Client: The target is a response regulator receiver domain-containing protein from Pseudozobellia, possibly just one domain of it, and the binder is a nanobody. How does the starting design sit?

Target sequence: MRELLTDICIIDDDAISVFGLKRGLKKLYPSKDLDPVVFENGLDALEDFEQRRRDGQKLPTIIFIDLNMPVLGGWEFMDEFSNSHPSKETWPEIFIMSSSINPDDHEKARFYGLEGHYLTKPVNKETLEKVLPKAGRP

Starting nanobody: EVQLVESGGGLVQAGGSLGLSCSASGLTGRIVFMGWYRQAPGKQREFVARILSGGSTKYADTVKGRFTISRDNAKNTVYLQMNSLKPEDTAVYYCSSYVLRSGEYWGQGTLVTVSS

A model of the two together, with the target as the first chain:
Amino acid sequence: MRELLTDICIIDDDAISVFGLKRGLKKLYPSKDLDPVVFENGLDALEDFEQRRRDGQKLPTIIFIDLNMPVLGGWEFMDEFSNSHPSKETWPEIFIMSSSINPDDHEKARFYGLEGHYLTKPVNKETLEKVLPKAGRP
Amino acid sequence: EVQLVESGGGLVQAGGSLGLSCSASGLTGRIVFMGWYRQAPGKQREFVARILSGGSTKYADTVKGRFTISRDNAKNTVYLQMNSLKPEDTAVYYCSSYVLRSGEYWGQGTLVTVSS
């Protein structure tokens, strides 16, 4: 069983958002050598996951995904990912990132079983502290 | 080689309906989505609708409520039902598909002409 922060995937086209998330993770786990892989849209992530499958490699342990992205947005990614991986017990831990407090997005998160995994941007150390494990923190 | 073949284009009066279809063959991977774009003379190609393999759909605001996209996964075919057609819908309609690990593919297009 892999530790949650072993294989981190960030799917977000906003470089400022990605930088802030990486910084928040580093602040929360300063002794860990975290090296998230970053995709700028959901389609590039799906391509990577299919390549992993063909190579006999595992999915990421955790995914942070933004809702508003070019090419394939966050909910479109979730639709395709859930269809391709119907057994939720095999999923990475998935967190939704959004600037919006839109009730429709919260209902969609609940549909995928991600109600407690909805993060309001900006995602910083304080946000992550509420949802990530205490192990490995100062 | 992946090939997309559209059919169903033609001439129709304003207020009428027309159905388009597009079949994919030669697949080298899983289709992520199929969809429709259109291009009127002198204009840029614009998005019309797309459908993911899981069934989620997306429509351009200009066609929402009038057009319906659907697919038959067994036949690798996408359909576009166009109702309440307007002269502004006159365009060449292109089928598109993204095939995982292979990329994006386009059909040759089918002309839809809506006359008043």

Consultant: All structures and binding outcomes here are computed, and none is measured. Numbering runs sequentially along each chain, without an antibody scheme.

The nanobody lies on a mostly helical, acidic surface. Its CDR3 residues Y98, L100 and R101 cover target L43, L46, E47, E50, Q51 and R54. In CDR2, R50, L52, S53 and S56 meet target V71, E76, D79 and E80. From CDR1, R30 forms a salt bridge with target E80, and V32 rests on target L43.

Client: What does the mutation L100P in CDR3 do?

Consultant: It is computed to be unfavorable, so the starting design remains the reference, our best so far. Leucine lies against target L46, E47 and E50, whereas the proline variant has no reliable pose. Proline's shorter reach and constrained backbone may both disturb the loop's fit.

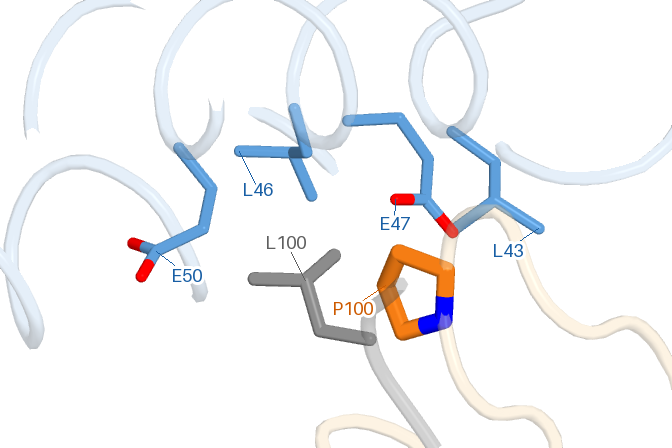
L100P, overlaid on the earlier design's pose, with the old side chain gray, the new one orange and target L43, L46, E47 and E50 blue. The close-ups each come from a single predicted structure, whose polar contacts are dashed; the discussion ignores those that don't recur across predictions.

Client: And Y98N, in the same loop?

Consultant: This variant is computed to be unfavorable too, and is dropped. Tyrosine packs against target L43 and E47 and hydrogen-bonds to E47. With asparagine the nanobody cannot be placed confidently, perhaps because the side chain is too short to reach L43.

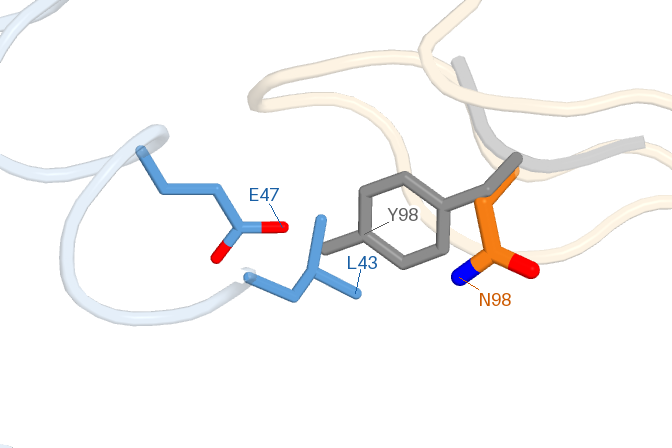
Y98N beside target L43 and E47.

Client: What about G55D, Y98H and R101K together?

Consultant: The combination is computed to be roughly neutral, and the reference stands. Binder position 55 only grazes target D79 with either residue. H98 keeps the L43 packing and the E47 hydrogen bond, while K101 retains arginine's hydrogen bonds to target E47 and Q51. Similar contacts fit a similar outcome, though opposing effects could cancel.

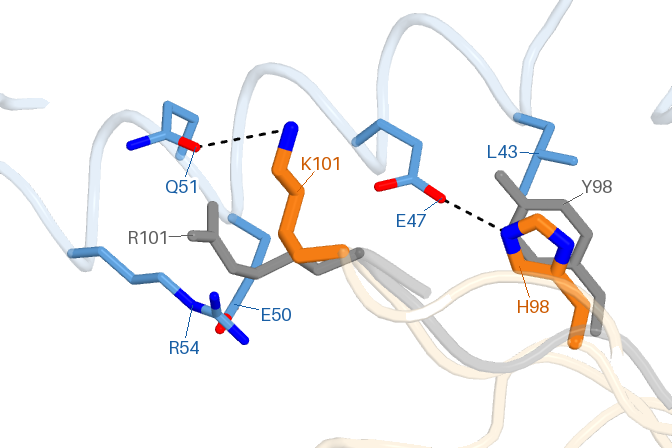
R101K and Y98H with target L43, E47, E50, Q51 and R54.

Client: How does G54A in CDR2 fare?

Consultant: It is computed to be strongly favorable and becomes the reference. Glycine hardly meets target D79, E80 and N83; alanine packs on D79, and its backbone hydrogen-bonds to E80. Nearby, binder L52 and S53 gain contacts with E80 and binder K58 pairs with target E76, although S56 loses its hydrogen bonds to D79. The methyl group probably fills a small gap and steadies the loop.

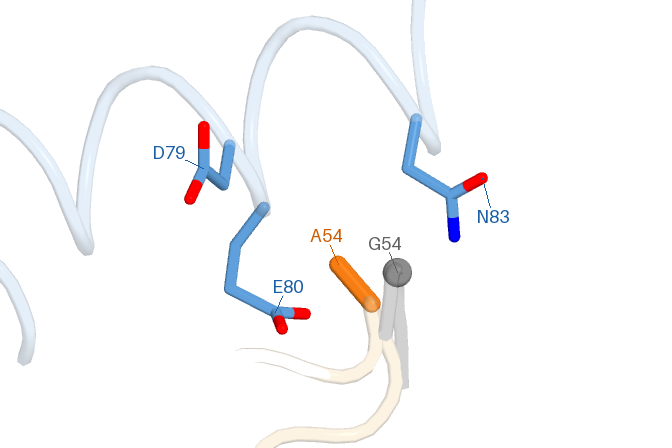
G54A next to target D79, E80 and N83.

Client: With that alanine in place, what does R101L do?

Consultant: The mutation is computed to be favorable, so the reference now carries G54A and R101L. Arginine puts a positive charge near target R54. Leucine removes that likely repulsion, keeps the backbone hydrogen bond to target E47, and packs against E47, E50, Q51 and R54, whose side chains have nonpolar stems. The hydrogen bond to Q51 goes, while binder T28 gains a backbone one to target R54.

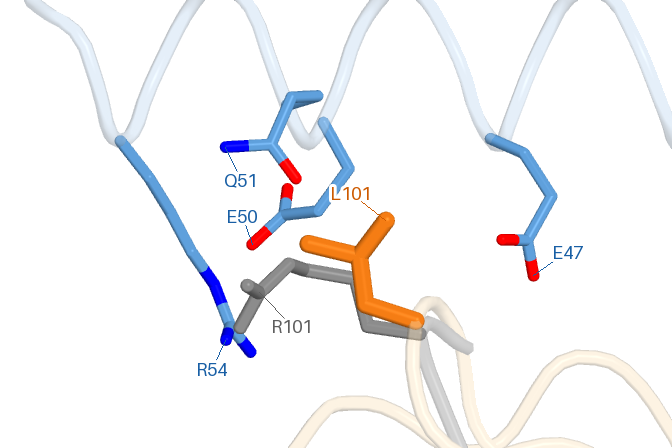
R101L among target E47, E50, Q51 and R54.

Client: And L101D at the same position?

Consultant: That is computed to be strongly unfavorable, and leucine stays. Aspartate forms a salt bridge with target R54, but sits near the negative E47 and E50 and no longer packs on them or Q51. Binder T28 also loses its hydrogen bond. The new ion pair apparently cannot repay the repulsion and lost packing.

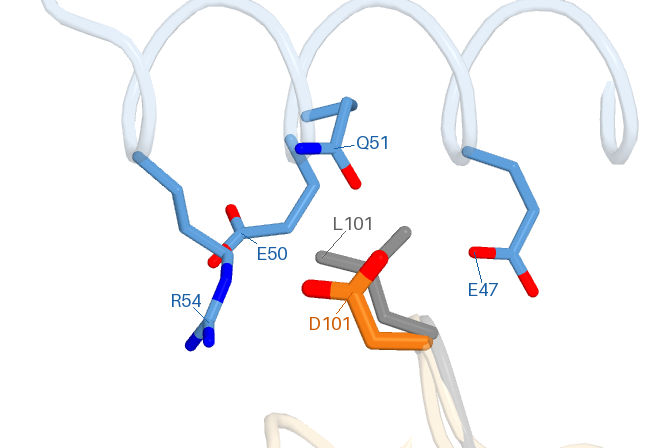
L101D with target E47, E50, Q51 and R54.

Client: What happens with S53E, Y98R and L100V combined?

Consultant: Together they are computed to be highly unfavorable, and none is kept. Binder E53 replaces serine's hydrogen bonds to target E80 with a nearby like charge. R98 still touches target L43 and forms a salt bridge with E47, while the shorter V100 loses target L46. Binder R50 and L101 also lose hydrogen bonds. Repulsion and reduced packing are plausible causes, but no single mutation can be blamed.

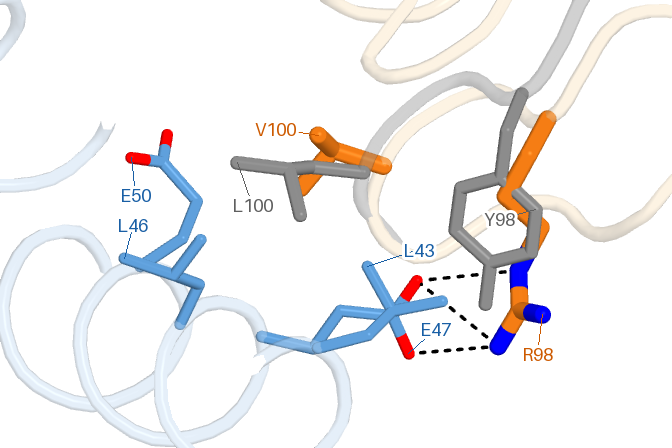
L100V and Y98R facing target L43, L46, E47 and E50.

Client: What about A54T in CDR2?

Consultant: Threonine is computed to be unfavorable, so alanine remains. It adds a hydrogen bond to target D79 and packing on N83, but loses the backbone bond to E80. Contacts shift elsewhere too, with binder L52 leaving target L72. I infer that a branched side chain fits this spot less comfortably than a methyl group.

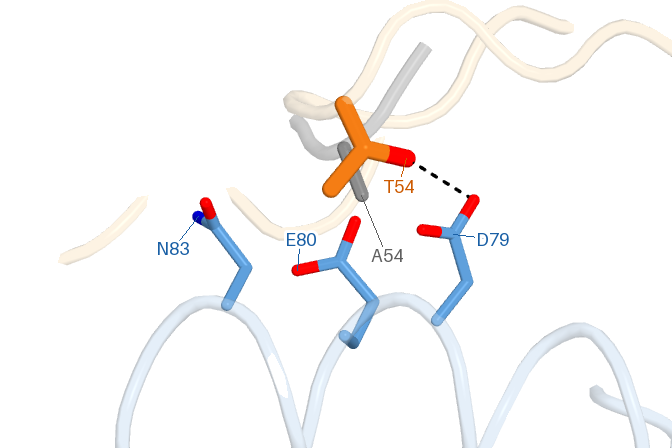
A54T beside target D79, E80 and N83.

Client: And V32I, L52I and L100G in one variant?

Consultant: This set is computed to be strongly unfavorable and is discarded. In the reference, V32 touches target L43, L52 touches L72, E76 and E80, and L100 touches L46, E47 and E50. The variant yields no dependable pose. Glycine removes a packing side chain outright, but either isoleucine could also contribute.

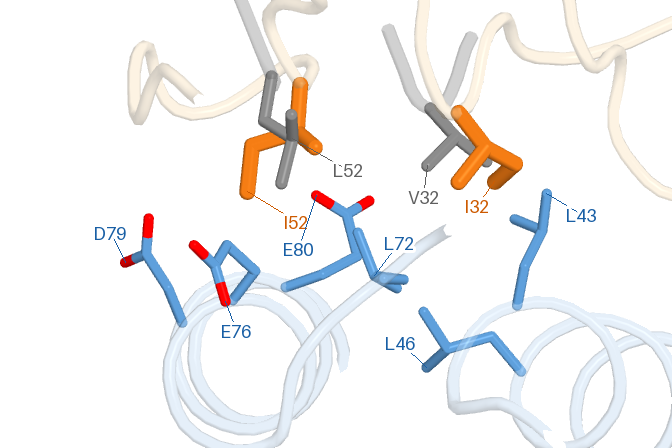
L52I and V32I with target L43, L46, L72, E76, D79 and E80.

Client: How does R50K in CDR2 compare?

Consultant: The swap is computed to be unfavorable, and arginine stays. Binder R50 both hydrogen-bonds to the backbone of target V71 and forms a salt bridge with E76. Lysine manages only the first. Arginine's broad, forked tip seems better able to serve both partners.

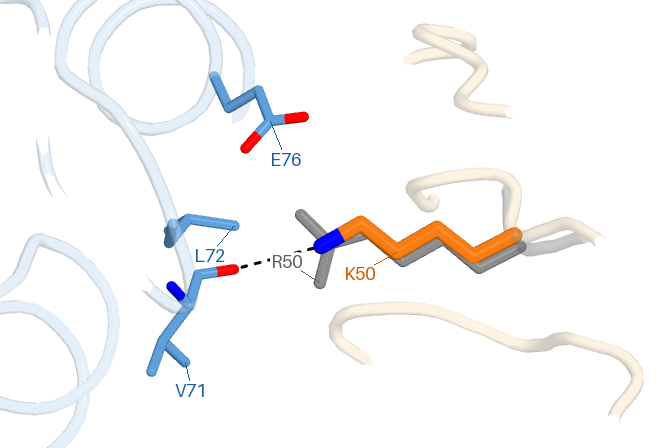
R50K near target V71, L72 and E76.

Client: What does S56Y do, further along that loop?

Consultant: It is computed to be very unfavorable, leaving the reference unchanged. Serine only brushes target E76, whereas tyrosine packs against it, and binder V32 gains contact with target E80. These contacts don't explain the decline; a rigid, uncharged ring may simply sit poorly on this acidic patch.

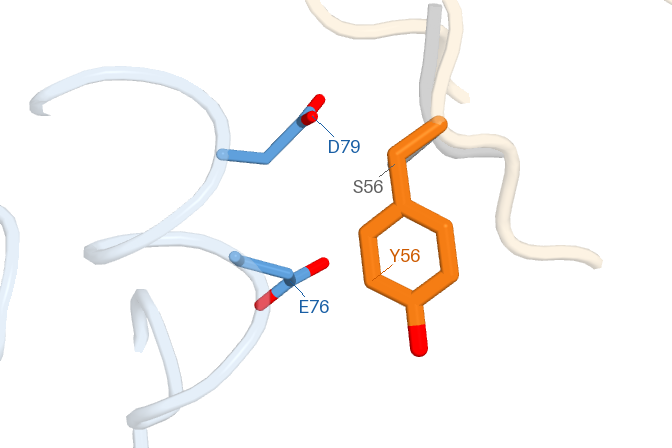
S56Y with target E76 and D79.

Client: Back in CDR3, what about Y98Q?

Consultant: Glutamine is computed to be about neutral, so the reference keeps tyrosine. Q98 still packs on target L43 but gives up the contacts with E47, while binder V32, F33 and S56 gain contacts and T28 loses one. Given the asparagine result, reaching L43 may matter more than having a ring or bonding to E47.

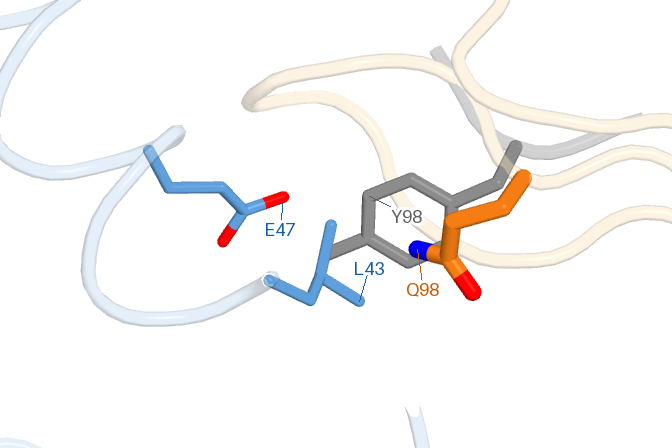
Y98Q beside target L43 and E47.

Client: And L101H?

Consultant: That mutation is computed to be strongly unfavorable and is not kept. Histidine retains the backbone bond to target E47 and the packing on R54, and hydrogen-bonds to Q51. However, it loses leucine's packing on E47, E50 and Q51. As with aspartate, a polar contact seems a poor trade for that broad coverage.

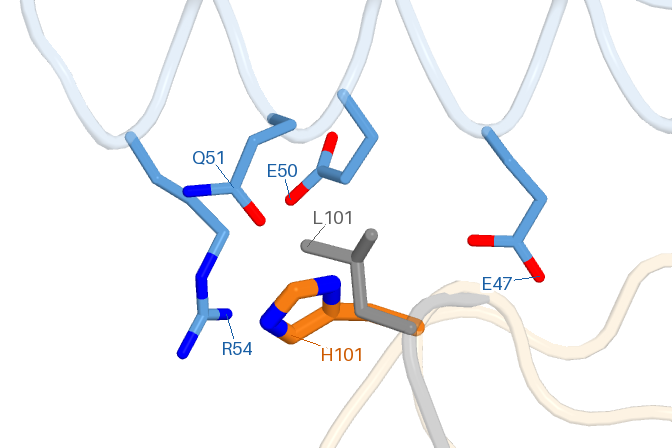
L101H among target E47, E50, Q51 and R54.

Client: What comes of L52S in CDR2?

Consultant: Serine is computed to be unfavorable, so leucine stays. Binder L52 lies across target L72, E76 and E80, while serine offers just a hydrogen bond to E80. Binder R30, F33 and S56 pick up contacts, but evidently not enough to replace the leucine's nonpolar surface.

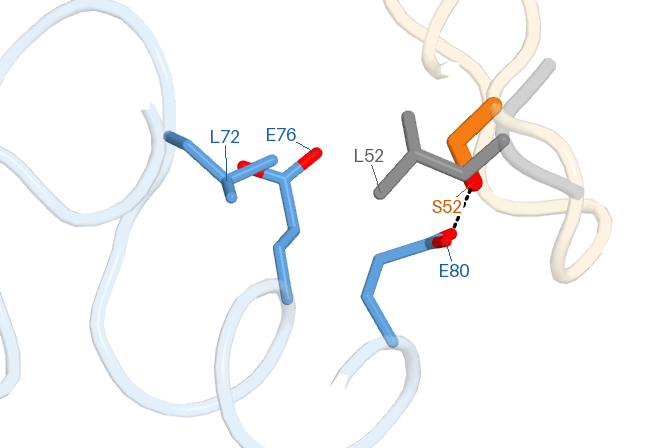
L52S with target L72, E76 and E80.

Client: What about S53Y, S56R and L100I together?

Consultant: The trio is computed to be favorable and becomes the reference. Binder R56, where serine had little contact, packs on target W75 and E76 and forms a salt bridge with D79, though it lies near the positive K108. Y53 keeps the backbone hydrogen bond to target E80 but loses serine's other one. I100 covers target L46, E47 and E50 as leucine does. A flexible, positive side chain plausibly suits the acidic patch at binder position 56, but the gain belongs to the three mutations jointly.

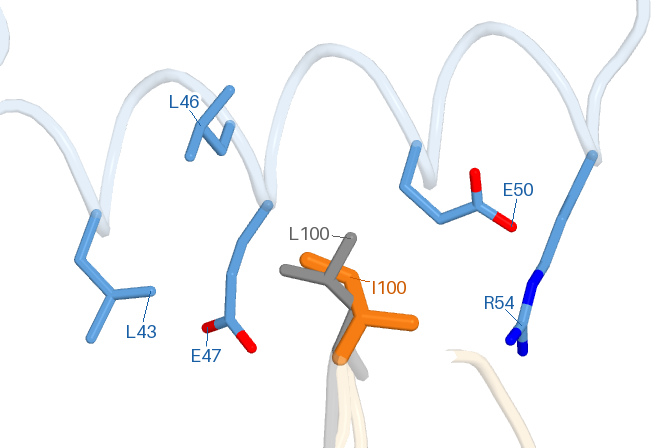
L100I with target L43, L46, E47, E50 and R54.

Client: Which design is best overall?

Consultant: That last variant, carrying S53Y, G54A, S56R, L100I and R101L. It is computed to be far more favorable than the start, and its interface is predicted with confidence.

Final nanobody: EVQLVESGGGLVQAGGSLGLSCSASGLTGRIVFMGWYRQAPGKQREFVARILYAGRTKYADTVKGRFTISRDNAKNTVYLQMNSLKPEDTAVYYCSSYVILSGEYWGQGTLVTVSS

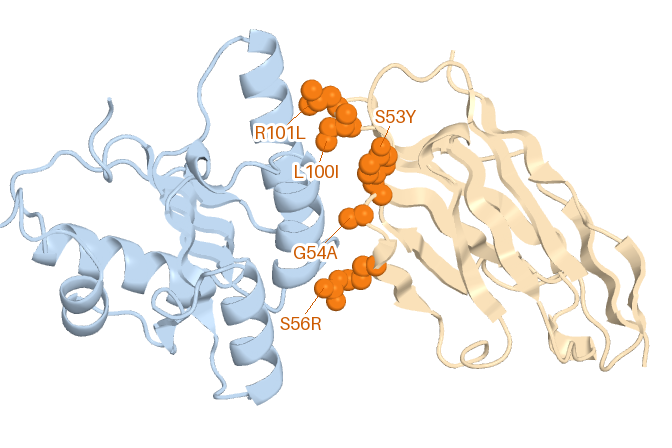
The whole final complex, with the target pale blue, the binder pale orange and the side chains that differ from the start as orange spheres.

Client: So what does this target want from a binder?

Consultant: The predictions favor close packing on two patches, with selectively placed positive charges. Against target L43 through R54, they favor leucine at binder position 101, leucine or isoleucine at 100, and a residue at 98 that reaches L43, such as tyrosine or glutamine. V32 adds contact with L43 throughout the improved designs.

Against target V71 through N83, they favor a small alanine at binder position 54, leucine at 52, and arginine at 50 to join V71 and E76. Binder R30 keeps its salt bridge with E80. R56 and Y53 are supported only in combination with I100.

The predictions argue against proline at 100, asparagine at 98, aspartate or histidine at 101, lysine at 50, serine at 52, threonine at 54 and tyrosine at 56. More broadly, they suggest avoiding negative charges pressed against the target's acidic residues, and not giving up broad packing for a lone hydrogen bond or salt bridge.